Student: What chemical problem does this site on a bacterial FeS cluster biogenesis domain-containing protein pose for a nanobody?

Tutor: It mixes hydrophobic side chains with glycine-rich strands and loops, where the backbone lies exposed. A binder has to cover the greasy parts while offering hydrogen bonds to the polar groups it buries. All structures and binding outcomes here are computer predictions, not measurements.

Student: The target sequence is: MQPVIQTDIITVSSSAVQAIRELLNERKLEGYALRLFVSGKTCSGYQYGMSLDDAIAESDISFDADGIKVVVDNASIDYLKGAKLDFIDDERGKGFLVDNPNLALSCSCDSGGDGGGCCS

The starting nanobody is: QVQLQESGGGLVQAGGSLRLSCAKSGRTDDLYVIGWFRQAPGKEREFVAAINSLLLLLNYADSVKGRFTILRDKGMNTAYLQMNSLEPEDTAVYYCAAWPRGSFGNPEEAFWGQGTQVTVSS

A model of the two together, with the target as the first chain:
Amino acid sequence: MQPVIQTDIITVSSSAVQAIRELLNERKLEGYALRLFVSGKTCSGYQYGMSLDDAIAESDISFDADGIKVVVDNASIDYLKGAKLDFIDDERGKGFLVDNPNLALSCSCDSGGDGGGCCS
Amino acid sequence: QVQLQESGGGLVQAGGSLRLSCAKSGRTDDLYVIGWFRQAPGKEREFVAAINSLLLLLNYADSVKGRFTILRDKGMNTAYLQMNSLEPEDTAVYYCAAWPRGSFGNPEEAFWGQGTQVTVSS
Repeated sequence: MQPVIQTDIITVSSSAVQAIRELLNERKLEGYALRLFVSGKTCSGYQYGMSLDDAIAESDISFDADGIKVVVDNASIDYLKGAKLDFIDDERGKGFLVDNPNLALSCSCDSGGDGGGCCS
Repeated sequence: QVQLQESGGGLVQAGGSLRLSCAKSGRTDDLYVIGWFRQAPGKEREFVAAINSLLLLLNYADSVKGRFTILRDKGMNTAYLQMNSLEPEDTAVYYCAAWPRGSFGNPEEAFWGQGTQVTVSS
């Protein structure tokens, strides 16, 4: 277990760093930042979005992940604290995946029909 | 005009697997999010899985993580949902949905397929 560096709000795995670097190089967008955000909050969990962005506002939270600039807007930061951005190529799929220890509104419903009291 | 056609549904025993396909046809702008929703009888339509096709960002509902995998064939504009370890609670009509760039999240802005039935017997 590691100390969280004060500038690290989100952990970005080495595989994710490499994949982002390759993405930026392929698109000829060296110097762009990766913006990560929460696009939806439901009983089914958080839904995440990503974009490549060179316009960073003063209200944005930004940090360096092994040479990659990562940006989170102010509206998303409380939901993403402690999350891990990973890149996978296995049985879970091929692509970026956000592993977020924060539960969407503390819900644990399965299908929403049995227990009640979830995210309502 | 975008048209989405689901296939691969059917009847399967609990613990079994199915692969759903969503074929996109017709003239389209680039579609940057493709995903799957489902609706069981008497329930609201719920999110299952989606992928951003440009950035390869994966999103899964908590109830299907580890069991379902969304995949795409970039050469054929086809998305797949691999469903493993199926449970009776997964019984639903499964819908493919696609959002144009910049419009993800609003059901009114998506293109939808007609749905394919998945039935998981115990």

With each chain numbered sequentially, not by an antibody scheme, where do they meet?

Tutor: Mostly at the binder's CDR2, where five leucines, L54 to L58, lead into N59. Framework residues Y60, D62 and T69 reach target loops, and CDR3's F104 rests on target Q47. Mutations are always in the binder, and each variant is built on and compared with the best design so far, the reference.

Student: What happens with L58P and N59T?

Tutor: Predicted affinity decreases sharply. In the reference, L58 lies against target I88, G93 and G95 and pairs its backbone with target F96, while N59 hydrogen-bonds to the backbone of target Y48. The variant cannot be placed reliably. Proline lacks a backbone NH and threonine has less reach than asparagine, so either could be responsible.

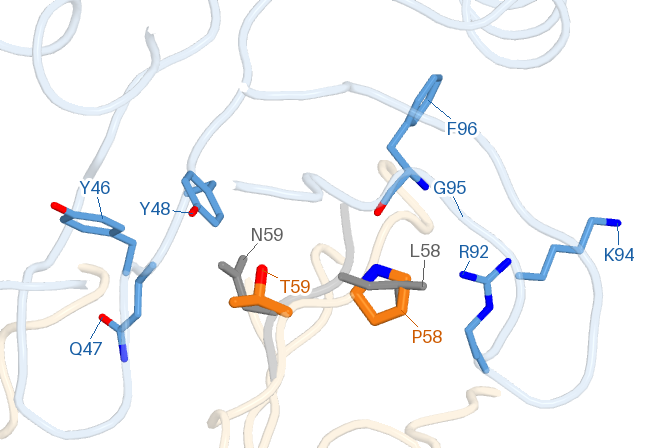
L58P and N59T are overlaid on the reference pose near target Q47, Y48 and F96, with old side chains gray, new ones orange and target residues blue. These views use one predicted model apiece and draw its polar contacts as dashes; the text counts only contacts that most of the models share.

Student: And L58F with F104L?

Tutor: It is predicted to bind far worse, with no dependable bound structure. Phenylalanine may crowd the surface around target G93 and G95, but the ring resting on target Q47 disappears too.

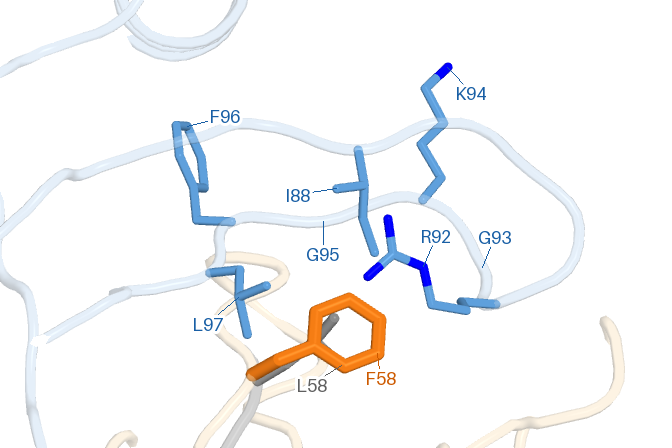
L58F is shown beside target I88, G93, G95 and F96.

Student: How about L55Y and L56G?

Tutor: Predicted affinity increases, and this becomes the reference. Y55 keeps the leucine's contacts with target M50 and L52, and trades target L23 for S51. G56 retains the backbone hydrogen bond to target F96, which needs no side chain. The ring may cover the strand better, or glycine may relax the loop.

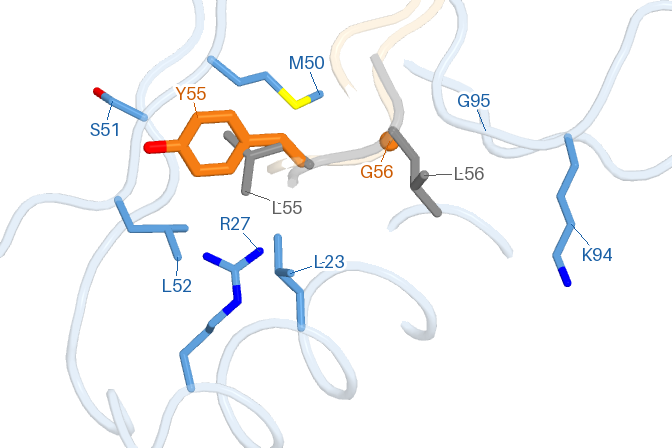
L55Y and L56G appear with target L23, M50, S51 and L52.

Student: What do L58I and N59F do?

Tutor: They greatly decrease predicted affinity, leaving the pose uncertain. Isoleucine branches close to the backbone that pairs with target F96, and phenylalanine cannot reproduce N59's side-chain hydrogen bond to target Y48.

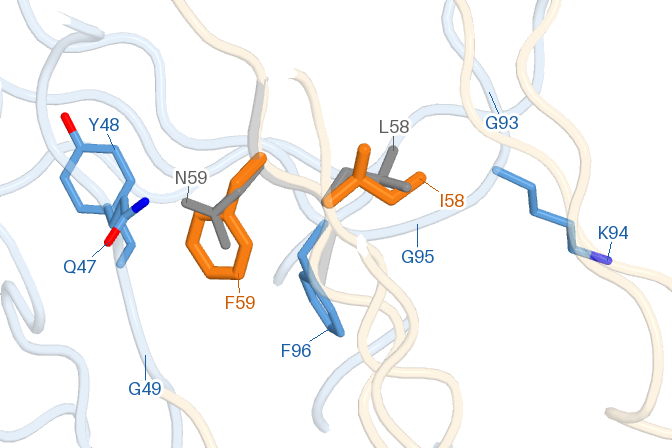
L58I and N59F are laid onto the reference pose near target Q47, Y48, G95 and F96.

Student: Suppose we take Y55W and N59I?

Tutor: Predicted binding is much worse, and no convincing complex emerges. Tryptophan might be too bulky against target M50 and L52, while isoleucine removes the amide facing the target backbone.

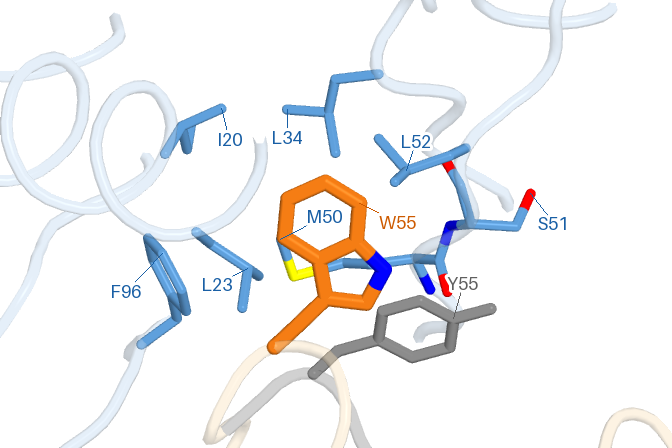
Y55W is shown among target L23, M50, S51 and L52.

Student: What about L54D with F104Y?

Tutor: Predicted affinity decreases steeply. D54 keeps the backbone hydrogen bond to target R27 but loses the packing that L54 has there in the reference, and no salt bridge appears despite the opposite charges. Y104 hydrogen-bonds to target Q47 instead of packing against it, and binder D62 stops packing against target S44. The lost packing plausibly outweighs the new bond.

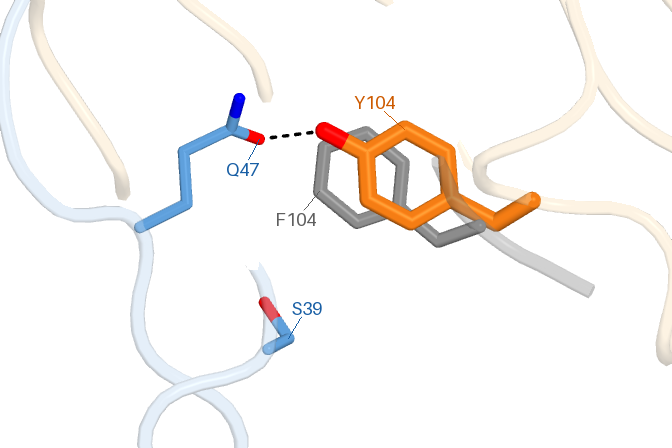
F104Y appears beside target S39 and Q47.

Student: And L57M with N59P?

Tutor: This variant is predicted to bind far worse and has no trustworthy pose. L57 normally nestles among target Y48, G49, M50 and F96. Flexible methionine may fit less snugly, while proline removes N59's amide and could distort the backbone.

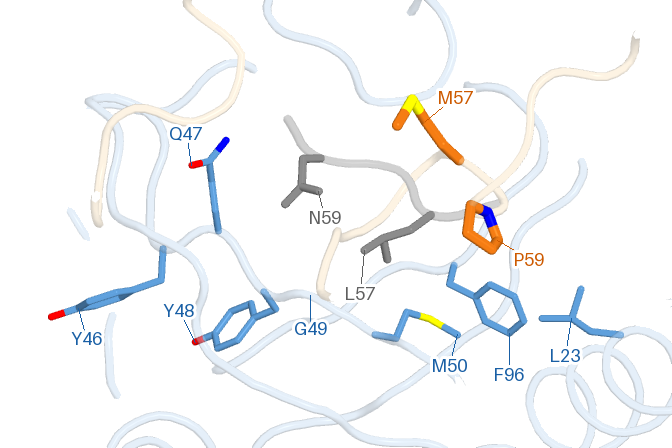
L57M and N59P are shown with target Q47, Y48, M50 and F96.

Student: How do G56T and N59I fare?

Tutor: Predicted affinity again decreases greatly, without a reliable structure to explain it. Threonine could strain the backbone that bonds to target F96, and isoleucine cannot replace the amide's bond to target Y48.

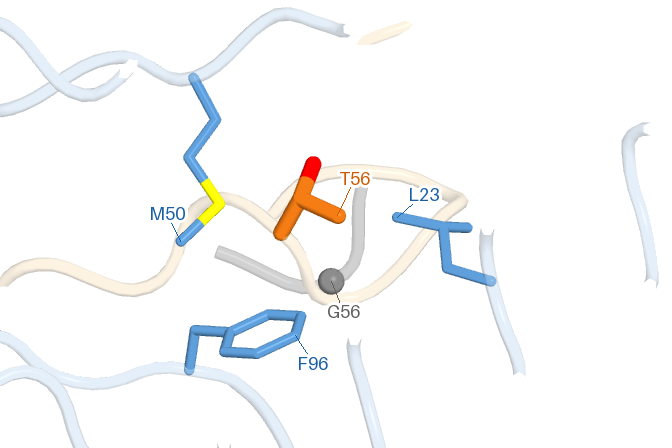
G56T is overlaid on the reference pose near target L23, M50 and F96.

Student: What follows from Y55D and L58M?

Tutor: The variant is predicted to bind worse. D55 touches only target M50, giving up S51 and L52, and its charge probably suits this greasy patch poorly. M58 keeps the backbone pairing but exchanges target G93 for L97. Binder Y60 and T69 also lose their hydrogen bonds to the backbone of target R92 and E91.

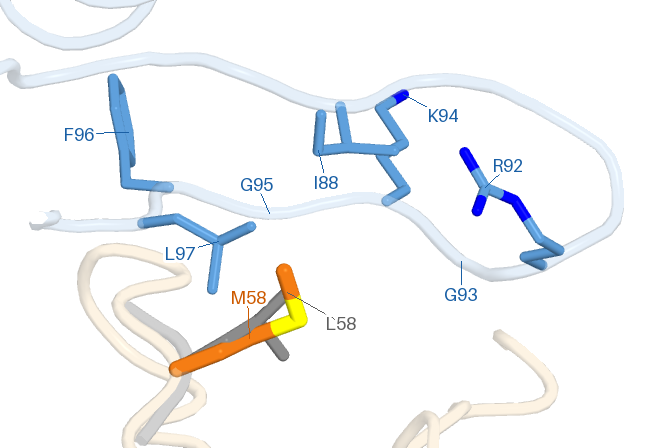
L58M appears with target I88, G93, F96 and L97.

Student: What about P100D and G105P in CDR3?

Tutor: Predicted affinity increases, and both carry forward. G105 has no lasting target contact, whereas P105 sits against target S39, G40 and Q47. Its ring adds surface and may stiffen the loop. Position 100 makes no persistent contact either way, though an indirect contribution is possible.

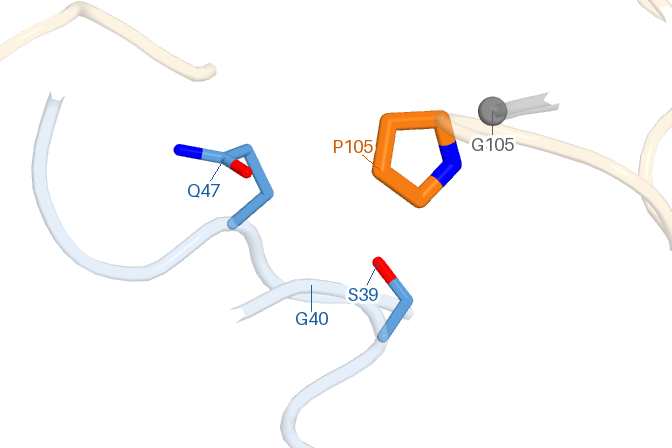
G105P is shown beside target S39, G40 and Q47.

Student: And L58D with N59L?

Tutor: Predicted binding is far worse, with no credible placement. Aspartate would bring charge next to target I88, and leucine resembles asparagine in size but cannot make its hydrogen bond to target Y48.

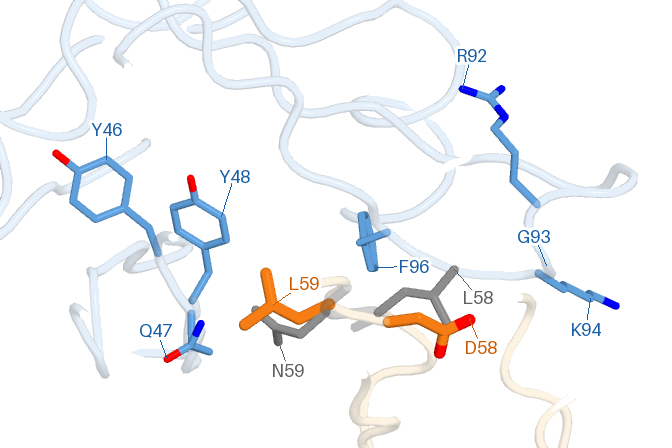
L58D and N59L are laid onto the reference pose near target Q47, Y48, G93 and F96.

Student: What do F104N and P105H give?

Tutor: A decrease in predicted affinity. N104 loses the contact with target Q47, and H105 only grazes target S39, leaving G40 and Q47. This patch seems to favor close nonpolar packing despite its polar residues.

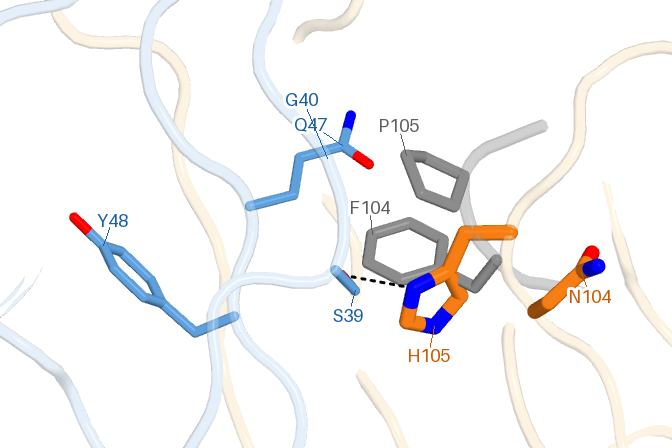
F104N and P105H appear with target S39, G40 and Q47.

Student: How about L31N and L54Y?

Tutor: The pair is predicted to bind better and becomes the reference. Y54 keeps the backbone bond to target R27 and both packs against and hydrogen-bonds to that arginine with its side chain, a natural role for a ring bearing a hydroxyl. Binder Y55 also gains contact with target L23 and a hydrogen bond to the backbone of target L52. Position 31, in CDR1, has no stable contact before or after, so Y54 is the likelier cause, though it is not isolated.

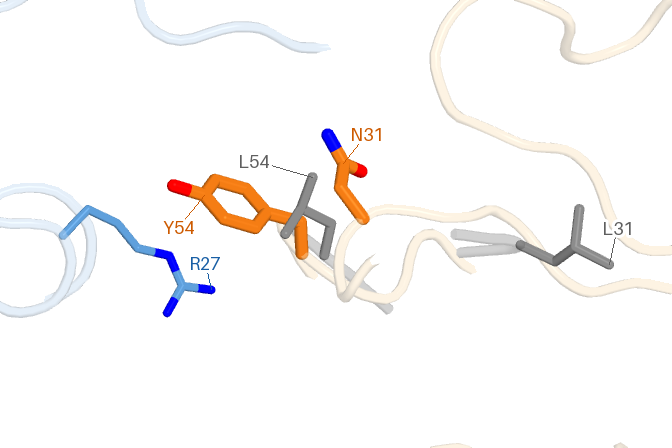
L54Y and L31N are shown with target R27.

Student: What happens with Y55S and N59F?

Tutor: Predicted affinity decreases sharply, and the pose is unresolved. Serine is probably too small to span target L23, M50 and L52, and position 59 again loses its amide.

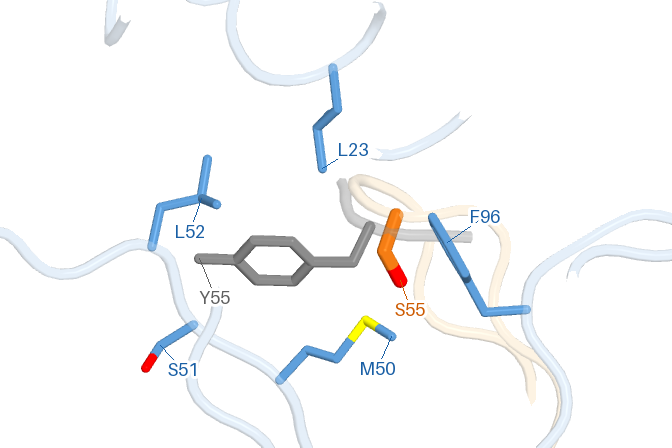
Y55S is overlaid on the reference pose near target L23, M50, S51 and L52.

Student: And G56M with P105L?

Tutor: It is predicted to bind worse. M56 keeps its backbone bond and adds contacts with target F87 and K94, but L105 retains only target S39, losing G40 and Q47. The added surface may not repay that loss, or the loops may prefer the shapes that glycine and proline allow.

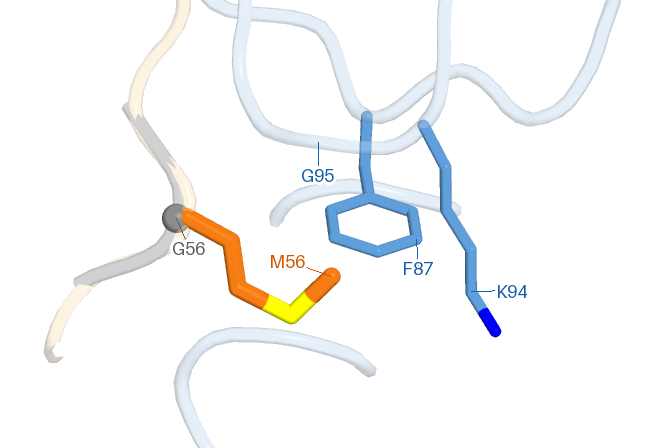
G56M appears beside target F87, K94 and G95.

Student: What about L58I and S103L?

Tutor: Predicted affinity is essentially unchanged, so the reference stays. I58 preserves the backbone pairing and swaps target I88 for L97, while CDR3 position 103 still has no consistent contact. Binder F47 and A61 lose their contacts with target S44. This tolerance suggests that N59F is the main trouble in the earlier pairing with L58I.

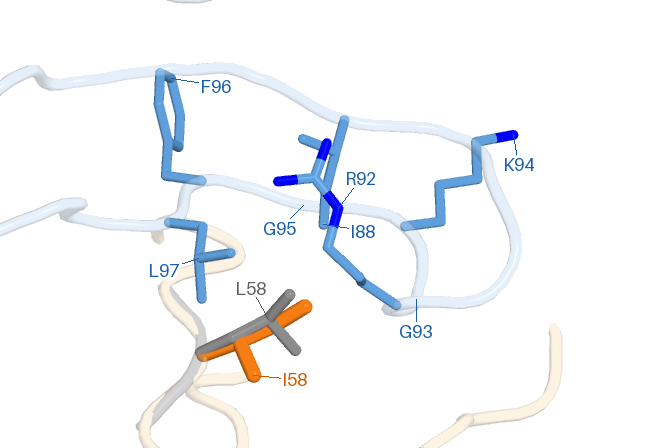
L58I is shown with target I88, G93, G95 and L97.

Student: And Y55F with L58I?

Tutor: Predicted affinity decreases. F55 keeps the ring's packing and even reaches target L34, but loses the hydrogen bond to the backbone of target L52. I58 makes the same contacts as in the previous variant, so the missing hydroxyl is the likely cause.

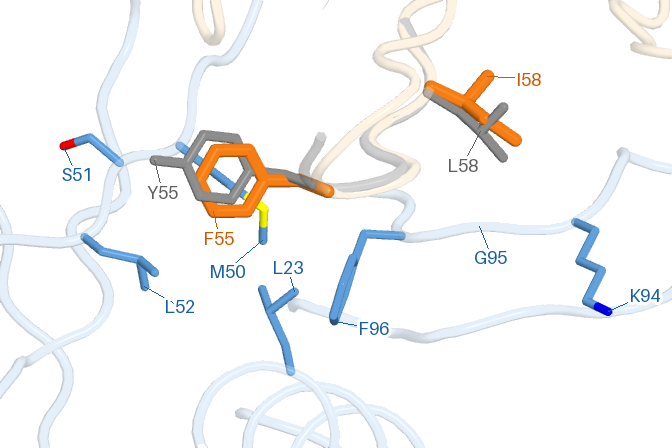
Y55F and L58I appear with target L23, M50, L52 and F96.

Student: Which design comes out best overall?

Tutor: The one carrying L31N, L54Y, L55Y, L56G, P100D and G105P. It is predicted to bind far better than the start, with a confidently modelled interface.

Its sequence is: QVQLQESGGGLVQAGGSLRLSCAKSGRTDDNYVIGWFRQAPGKEREFVAAINSYYGLLNYADSVKGRFTILRDKGMNTAYLQMNSLEPEDTAVYYCAAWDRGSFPNPEEAFWGQGTQVTVSS

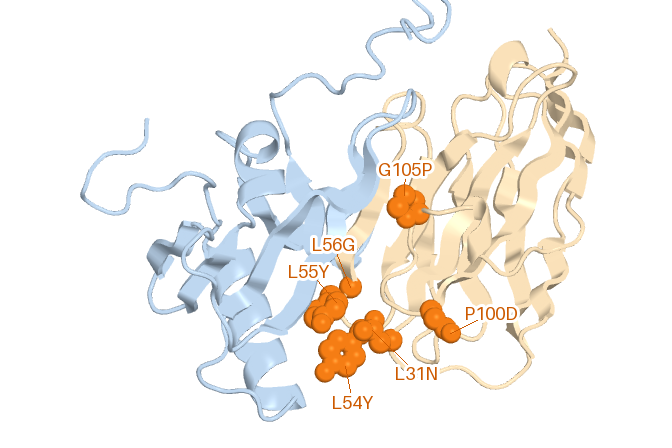
The final complex shows the target in pale blue and the binder in pale orange, with side chains that differ from the start as orange spheres.

Student: So what does this target want from a binder?

Tutor: The predictions favor a CDR2 that combines packing with hydrogen bonds to the target backbone. That means tyrosine at 54 against target R27, tyrosine at 55 across target L23, M50 and L52, and leucine at 57 beside target Y48 and F96. Glycine at 56 and leucine, or perhaps isoleucine, at 58 suit the backbone pairing with target F96. Asparagine is favored at 59: every variant replacing it loses a reliable pose, although each carries a second mutation.

Around that core, binder F104 and P105 supply nonpolar rings at target Q47, while the framework holds target S44, E91 and R92. The predictions argue against aspartate at 54, 55 or 58, proline at 58 or 59, removing the hydroxyl at 55, and polar replacements at 104 and 105. Because the mutations come in pairs, each single-position preference remains an inference.